# Substitutions in a nanobody against UPF0102 protein F4X08_15115

A tryptophan in a loop near the C-terminus marks the site on the target, UPF0102 protein F4X08_15115 from the FCB group. Every structure and binding effect here is predicted, and none is measured.

Target sequence: MAPIPGTHPEDNMTASKQILGSRGESIAEAFLRRKGHAVLARNYRDPVSRCEIDLITRDGDELVFVEVKAGTGRRFGDPHSWVDARKQRHIARAARRFLQERRWHETPCRFDVIGIDLSRNPPGVTHLEHAFWSAV

Starting nanobody: QVQLVESGGGLVQAGGSLRLSCAASGSNISTYNMGWYRQAPGKERELVAAINSLGSSTYYADSVKGRFTISRDNAKNTVYLQMNSLKPEDTAVYYCAAGNILLMTYYWGQGTQVTVSS

Co-folded model of the target and the binder:
Amino acid sequence: MAPIPGTHPEDNMTASKQILGSRGESIAEAFLRRKGHAVLARNYRDPVSRCEIDLITRDGDELVFVEVKAGTGRRFGDPHSWVDARKQRHIARAARRFLQERRWHETPCRFDVIGIDLSRNPPGVTHLEHAFWSAV
Amino acid sequence: QVQLVESGGGLVQAGGSLRLSCAASGSNISTYNMGWYRQAPGKERELVAAINSLGSSTYYADSVKGRFTISRDNAKNTVYLQMNSLKPEDTAVYYCAAGNILLMTYYWGQGTQVTVSS
């Protein structure tokens, strides 16, 4: 009997992280749409800096740059620490590039963080509006 | 280039009101999003209220909704925080902040103390 192709721990962990990230982003997107946001972009990547933004939405006249944090069964800690200063700078650089590409020089914008607790059913959603300034 | 100076803090009894002012100098704040943050002893700084550069949208933390009002007067280069129905848990140092993503410029004031006694 031929052995079943083994599940490599690295392969399983990588696939599991991708599934968790994708599911978390889908939940966050649905949540924001129910709050009245229009989704403008998913997984935007600045091709120069390689910095990424999980979701870009419009809430009224504001652009919202959204970081999504998803996990299973682990405590998220203080929501204000979910995105460290280096990550905040990377998100801000990508946001600036997004605005420049579209010549949106006067559009007000903000940075939000959404935490998704996938250990709950239904998943827990925490939305931090105005989670950070771009240079801390 | 922008300097922010807060004023209007002080000691007030619970249920009272204060109006904070943030005067900006050096540059015009009309293209900046403006915010009021607060930091109580032993706690992290938290955003209390924000107003976008157009004045078309405001944000309030849940703990202050219905009690605090942010406004801006671009002609006077000034931002205000009207604080009503004050509670002891509003005691903190309040900071004015200005931010512009396109210019990558962000400024903080030195803070003004608000103390609410029971």

Numbering is sequential along each chain, not by an antibody scheme. Residues belong to the nanobody unless labeled as the target's. Each design is compared with the parent sequence, the best one so far.

## 1. G35R

G35 in CDR1 only grazes target W133. The substitution is predicted to be beneficial. Arginine packs against that tryptophan and M104 reaches target V136, although N33 loses its contact with the ring. The long side chain probably fills space that glycine leaves empty. R35 joins the parent sequence.

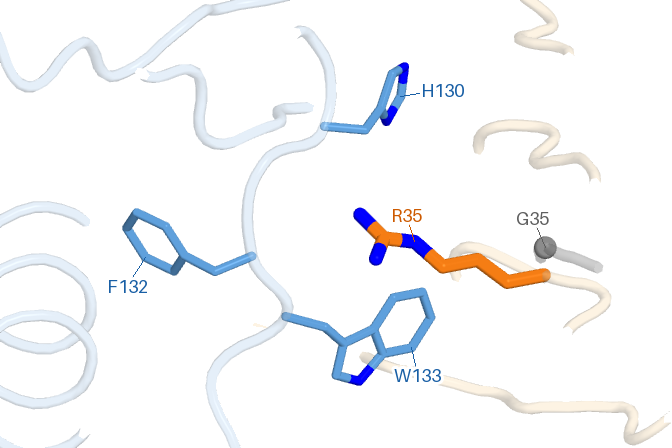
G35R beside target H130, F132 and W133, with the old side chain gray, the new one orange and target residues blue. Only one of the repeated predictions is pictured each time, with dashes for its possible hydrogen bonds; a bond that most other predictions lack is treated as absent in the text.

## 2. A97W + G99Y

Both small CDR3 residues lie at the edge of target W133. The pair is predicted to be strongly deleterious, and no reliable pose emerges. Two added rings may crowd the tryptophan or distort the loop, but their effects cannot be separated.

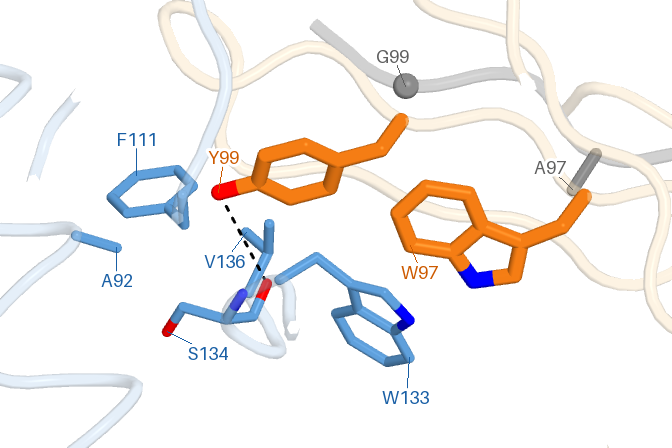
A97W + G99Y near target A92, F111 and W133.

## 3. S57N

S57 in CDR2 hydrogen-bonds to target E62. The change is predicted to be neutral. Asparagine keeps the bond and adds some packing, so either small polar group seems adequate. The parent keeps serine.

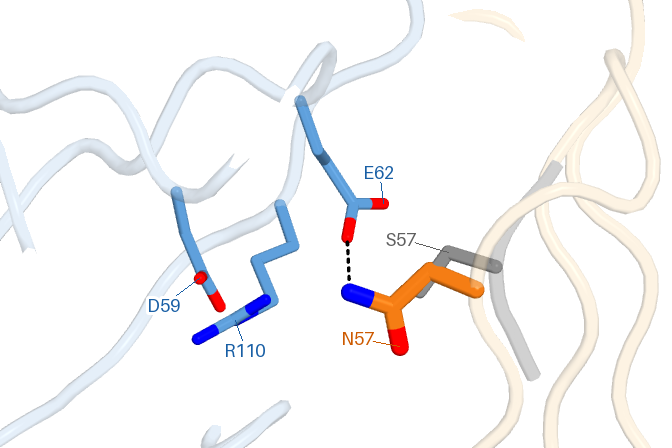
S57N near target D59, E62 and R110.

## 4. R35M + Y106A

R35 rests on target W133, while Y106 in CDR3 lies against target W133, S134 and A135 and bonds to the S134 backbone. The calculation heavily disfavors this design and finds no dependable pose. Changing two neighbors of the tryptophan may remove too much support, though neither substitution is isolated.

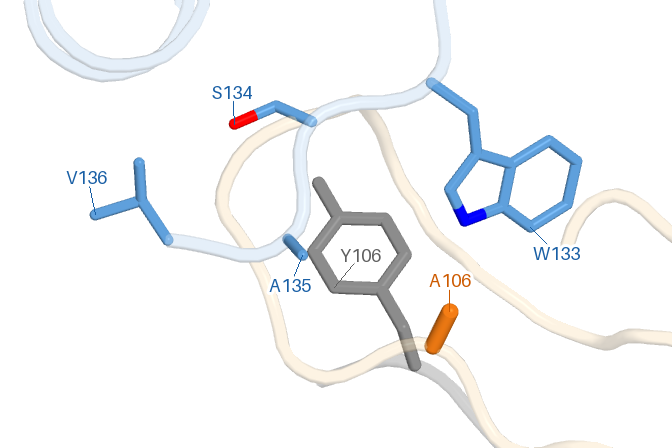
Y106A laid onto the parent's pose, with target W133, S134, A135 and V136.

## 5. S53D

S53 in CDR2 makes marginal contact with target P108. Aspartate is predicted to diminish binding sharply, leaving the pose uncertain. A negative charge may be unwelcome near target E62 and E106, but no contacts confirm this.

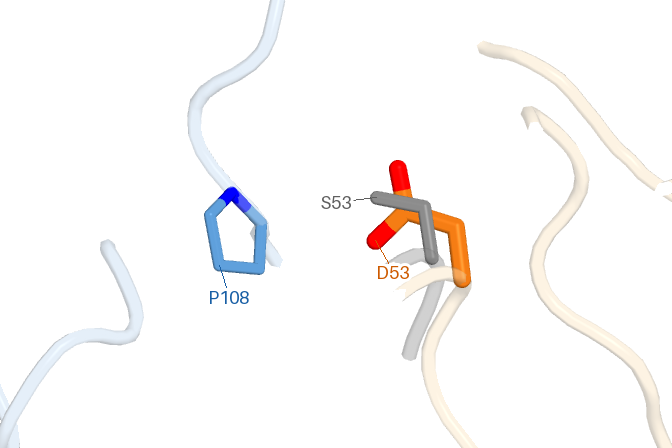
S53D beside target P108.

## 6. Y59G

Y59 in CDR2 lies across target E129 and H130. This design is expected to be a weaker binder. Glycine hardly reaches the histidine, and new bonds from R35 to the target backbone apparently cannot replace the ring's packing.

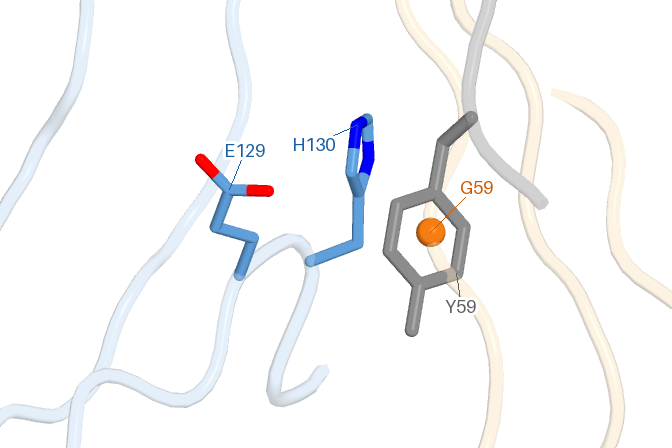
Y59G beside target E129 and H130.

## 7. Y59R

The same tyrosine, resting on target E129 and H130, now becomes arginine. The substitution is predicted to be deleterious. Arginine contacts target L128, E129 and H130 and bonds to the E129 backbone, while N52 and M104 lose packing elsewhere. Both results at position 59 suggest that this surface prefers a flat ring.

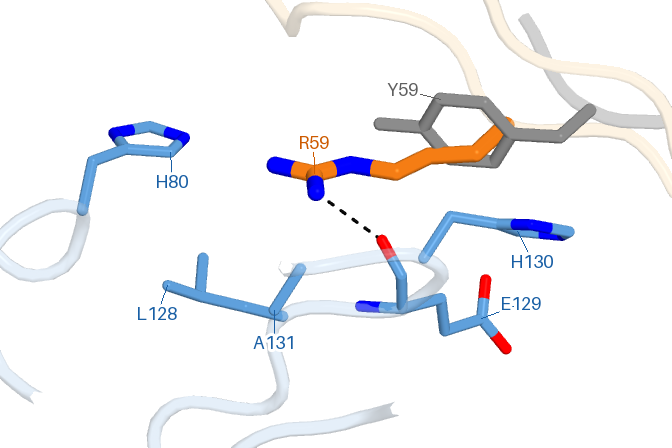
Y59R near target L128, E129 and H130.

## 8. N52Q + L54F

N52 and L54 in CDR2 both lean on target P108. Together the substitutions are predicted to boost binding. Q52 keeps that contact and hydrogen-bonds to target E62 and the C109 backbone, where N33 gives up its bond. F54 covers target E106 and P108. The longer amide and broader ring could each contribute, and both enter the parent sequence.

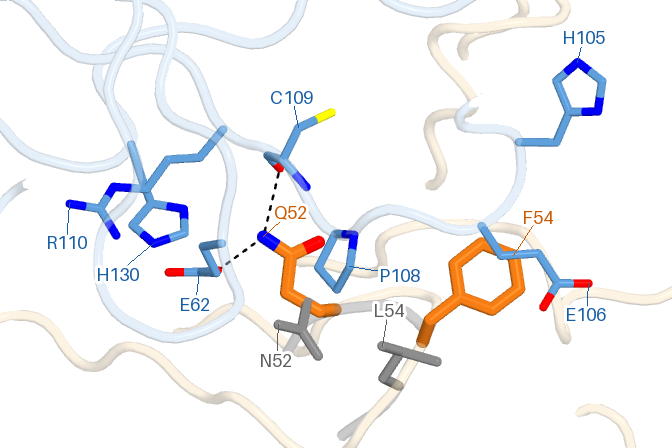
N52Q + L54F near target E62, E106, P108 and C109.

## 9. N33I

N33 in CDR1 now packs against target W133. The calculation strongly favors isoleucine. It touches the same ring, while I101 gains contact with target W133 and M104 with target R93. R35 leaves the tryptophan and trades its bond to target H130 for one to that residue's backbone. With the asparagine's own backbone bond already gone, a nonpolar group probably suits this spot better. I33 is carried forward.

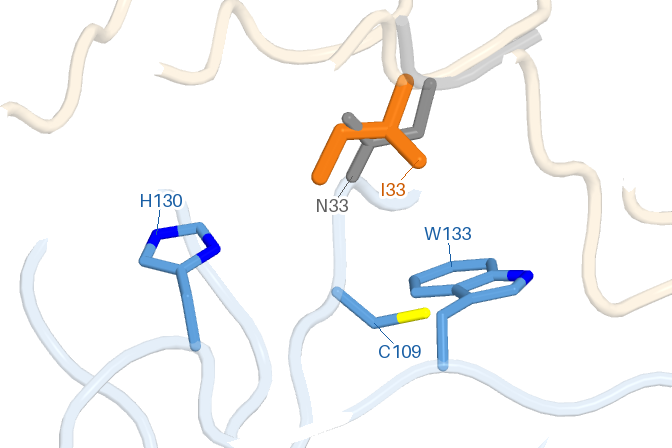
N33I near target C109, H130 and W133.

## 10. N100S

N100 in CDR3 only brushes target W133. The serine design is expected to be a much weaker binder. S100 makes no persistent contact, I101 loses target A92 and W133, and M104 loses target R93. Asparagine may therefore hold the loop in shape for its neighbors.

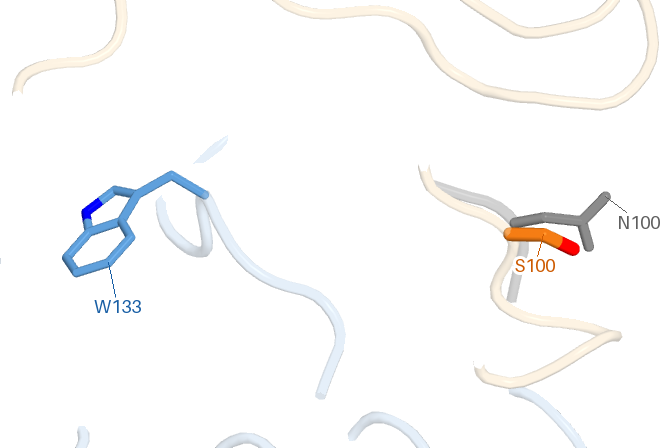
N100S beside target W133.

## 11. T105R

T105 in CDR3 sits at the fringe of target W133 and A135. Arginine is disfavored by the calculation. It finds no lasting partner, and adjacent M104 slips off target R93 and V136, suggesting another indirect effect on the loop.

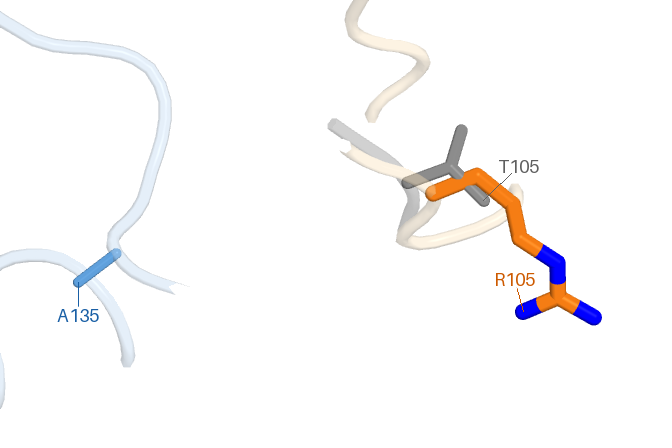
T105R beside target A135.

## 12. L102Q

L102 in CDR3 packs against target L99 and H105, and its backbone bonds to target R96. The substitution is predicted to diminish binding. Glutamine retains that bond and adds one to the target W104 backbone, but loses the leucine's packing. Nonpolar contact seems worth more here than the extra bond.

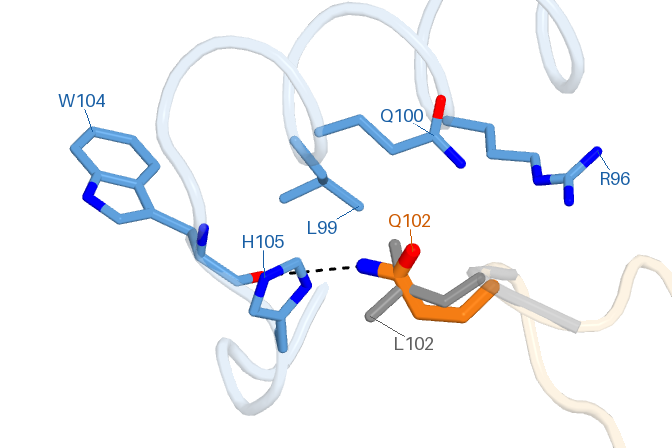
L102Q near target R96, L99, W104 and H105.

## 13. M104S

M104 in CDR3 spans target A92, R93 and R96 on a helix and A135 and V136 at the target's C-terminus. Serine is predicted to be highly deleterious. It offers only a hydrogen bond to target R96, and I101 loses target A92 and W133. It is probably too short and polar to bridge the two surfaces.

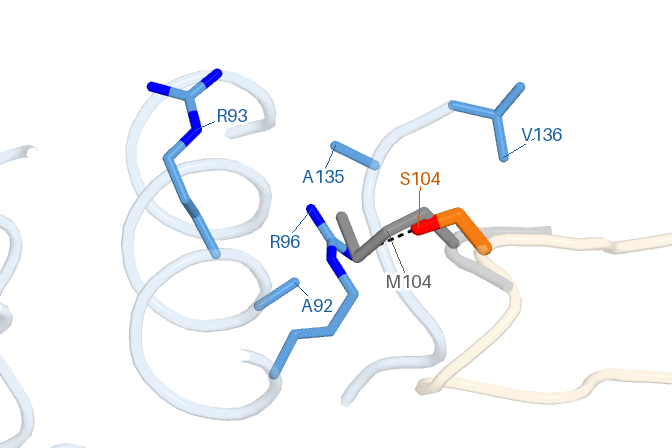
M104S near target A92, R93, R96, A135 and V136.

## 14. I33D

I33 rests against target W133. Aspartate is predicted to diminish binding greatly. It scarcely meets target C109 or W133, and I101 again loses packing. Since isoleucine also outperforms asparagine, this position appears to need a hydrophobic group.

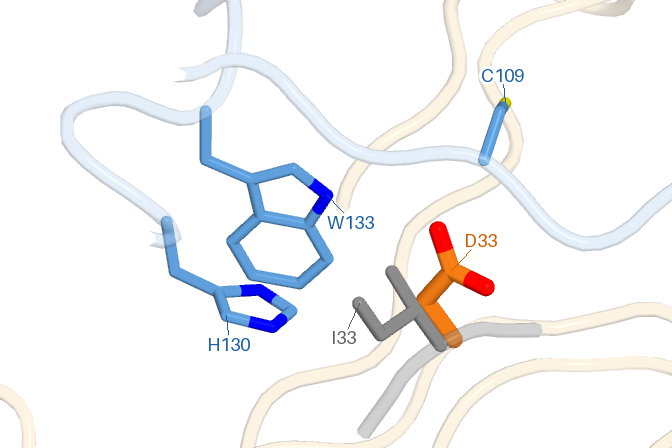
I33D near target C109, H130 and W133.

## 15. S53H + Y106D

S53 skims target P108, and Y106 packs against target W133. The combination is strongly disfavored by the calculation. H53 contacts target E106, T107 and P108 and bonds to the T107 backbone, while D106 touches target W133 and A135. A carboxylate may be a poor partner for the tryptophan, but histidine could share the cost.

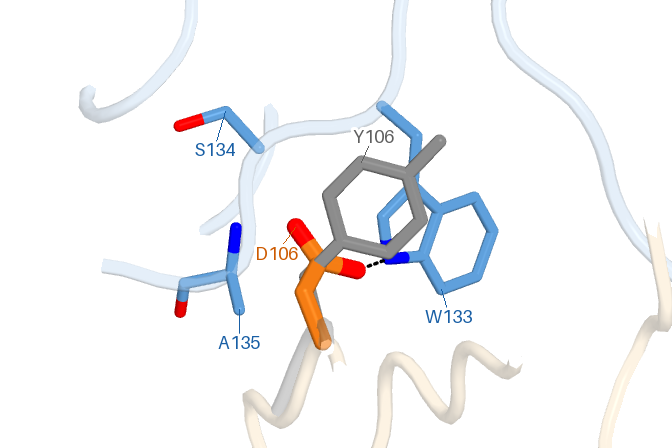
Y106D beside target W133, S134 and A135.

## 16. Y106G

Here Y106, the neighbor of target W133, changes alone. The result is expected to be a weaker binder. Glycine makes only glancing contact, and I33 and I101 also come off the tryptophan. The tyrosine likely helps hold this cluster together, consistent with both paired designs that remove it.

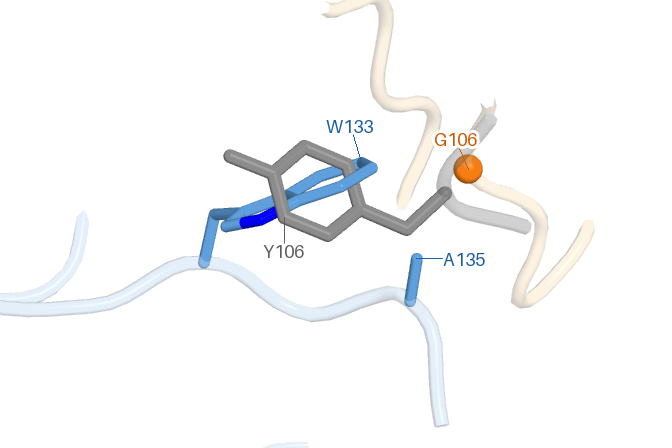
Y106G beside target W133 and A135.

## 17. S53H + L102I

S53 lies just within reach of target P108, while L102 packs against target L99 and H105 and bonds through its backbone to target R96. The pair is predicted to be deleterious. H53 again meets target E106 through P108. I102 keeps the packing but loses the bond, and I101 loses target C109 and W133. Branching nearer the backbone may shift CDR3, though neither substitution is tested alone.

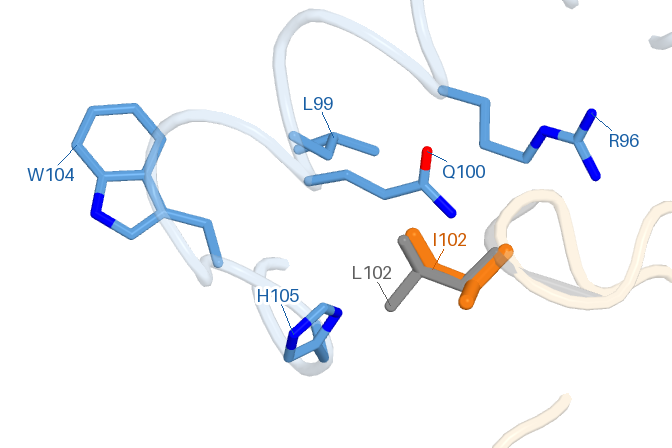
L102I near target R96, L99 and H105.

## The resulting design and what the target prefers

Design 9 is the best overall, carrying N33I + G35R + N52Q + L54F. It is expected to be a much stronger binder than the starting nanobody, and its interface is modeled with confidence.

Final nanobody: QVQLVESGGGLVQAGGSLRLSCAASGSNISTYIMRWYRQAPGKERELVAAIQSFGSSTYYADSVKGRFTISRDNAKNTVYLQMNSLKPEDTAVYYCAAGNILLMTYYWGQGTQVTVSS

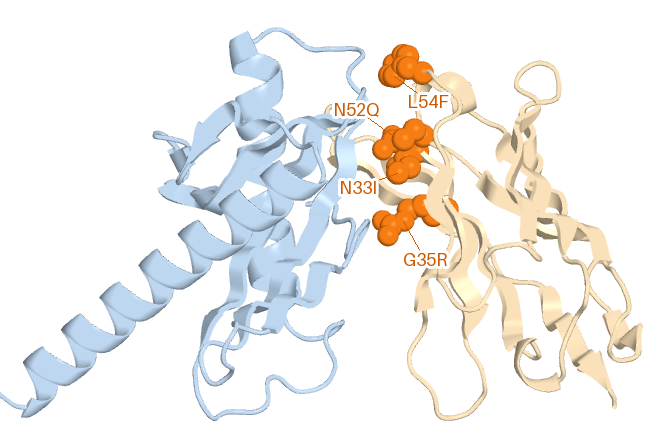
The whole final complex, with the target pale blue, the nanobody pale orange and side chains that differ from the start as orange spheres.

The predictions favor surrounding target W133 with hydrophobic and aromatic side chains: I33, Y106 and I101, the last unvaried here and also touching target A92, C109 and F111. Along the target helix, they favor leucine at 102 and a long nonpolar residue at 104 that reaches the target's C-terminus.

At target H130, they favor arginine at 35 for a backbone bond and tyrosine at 59 for packing. Near target E62, E106 and C109, they favor Q52 and F54 as a pair, while position 57 accepts serine or asparagine.

The calculations argue against aspartate at 33 or 53, polar replacements at 102 or 104, loss of either tyrosine at 59 or 106, and bulky rings at 97 and 99 together. They also favor keeping N100 and T105, which touch the target little but may position the CDR3 residues that carry the interface.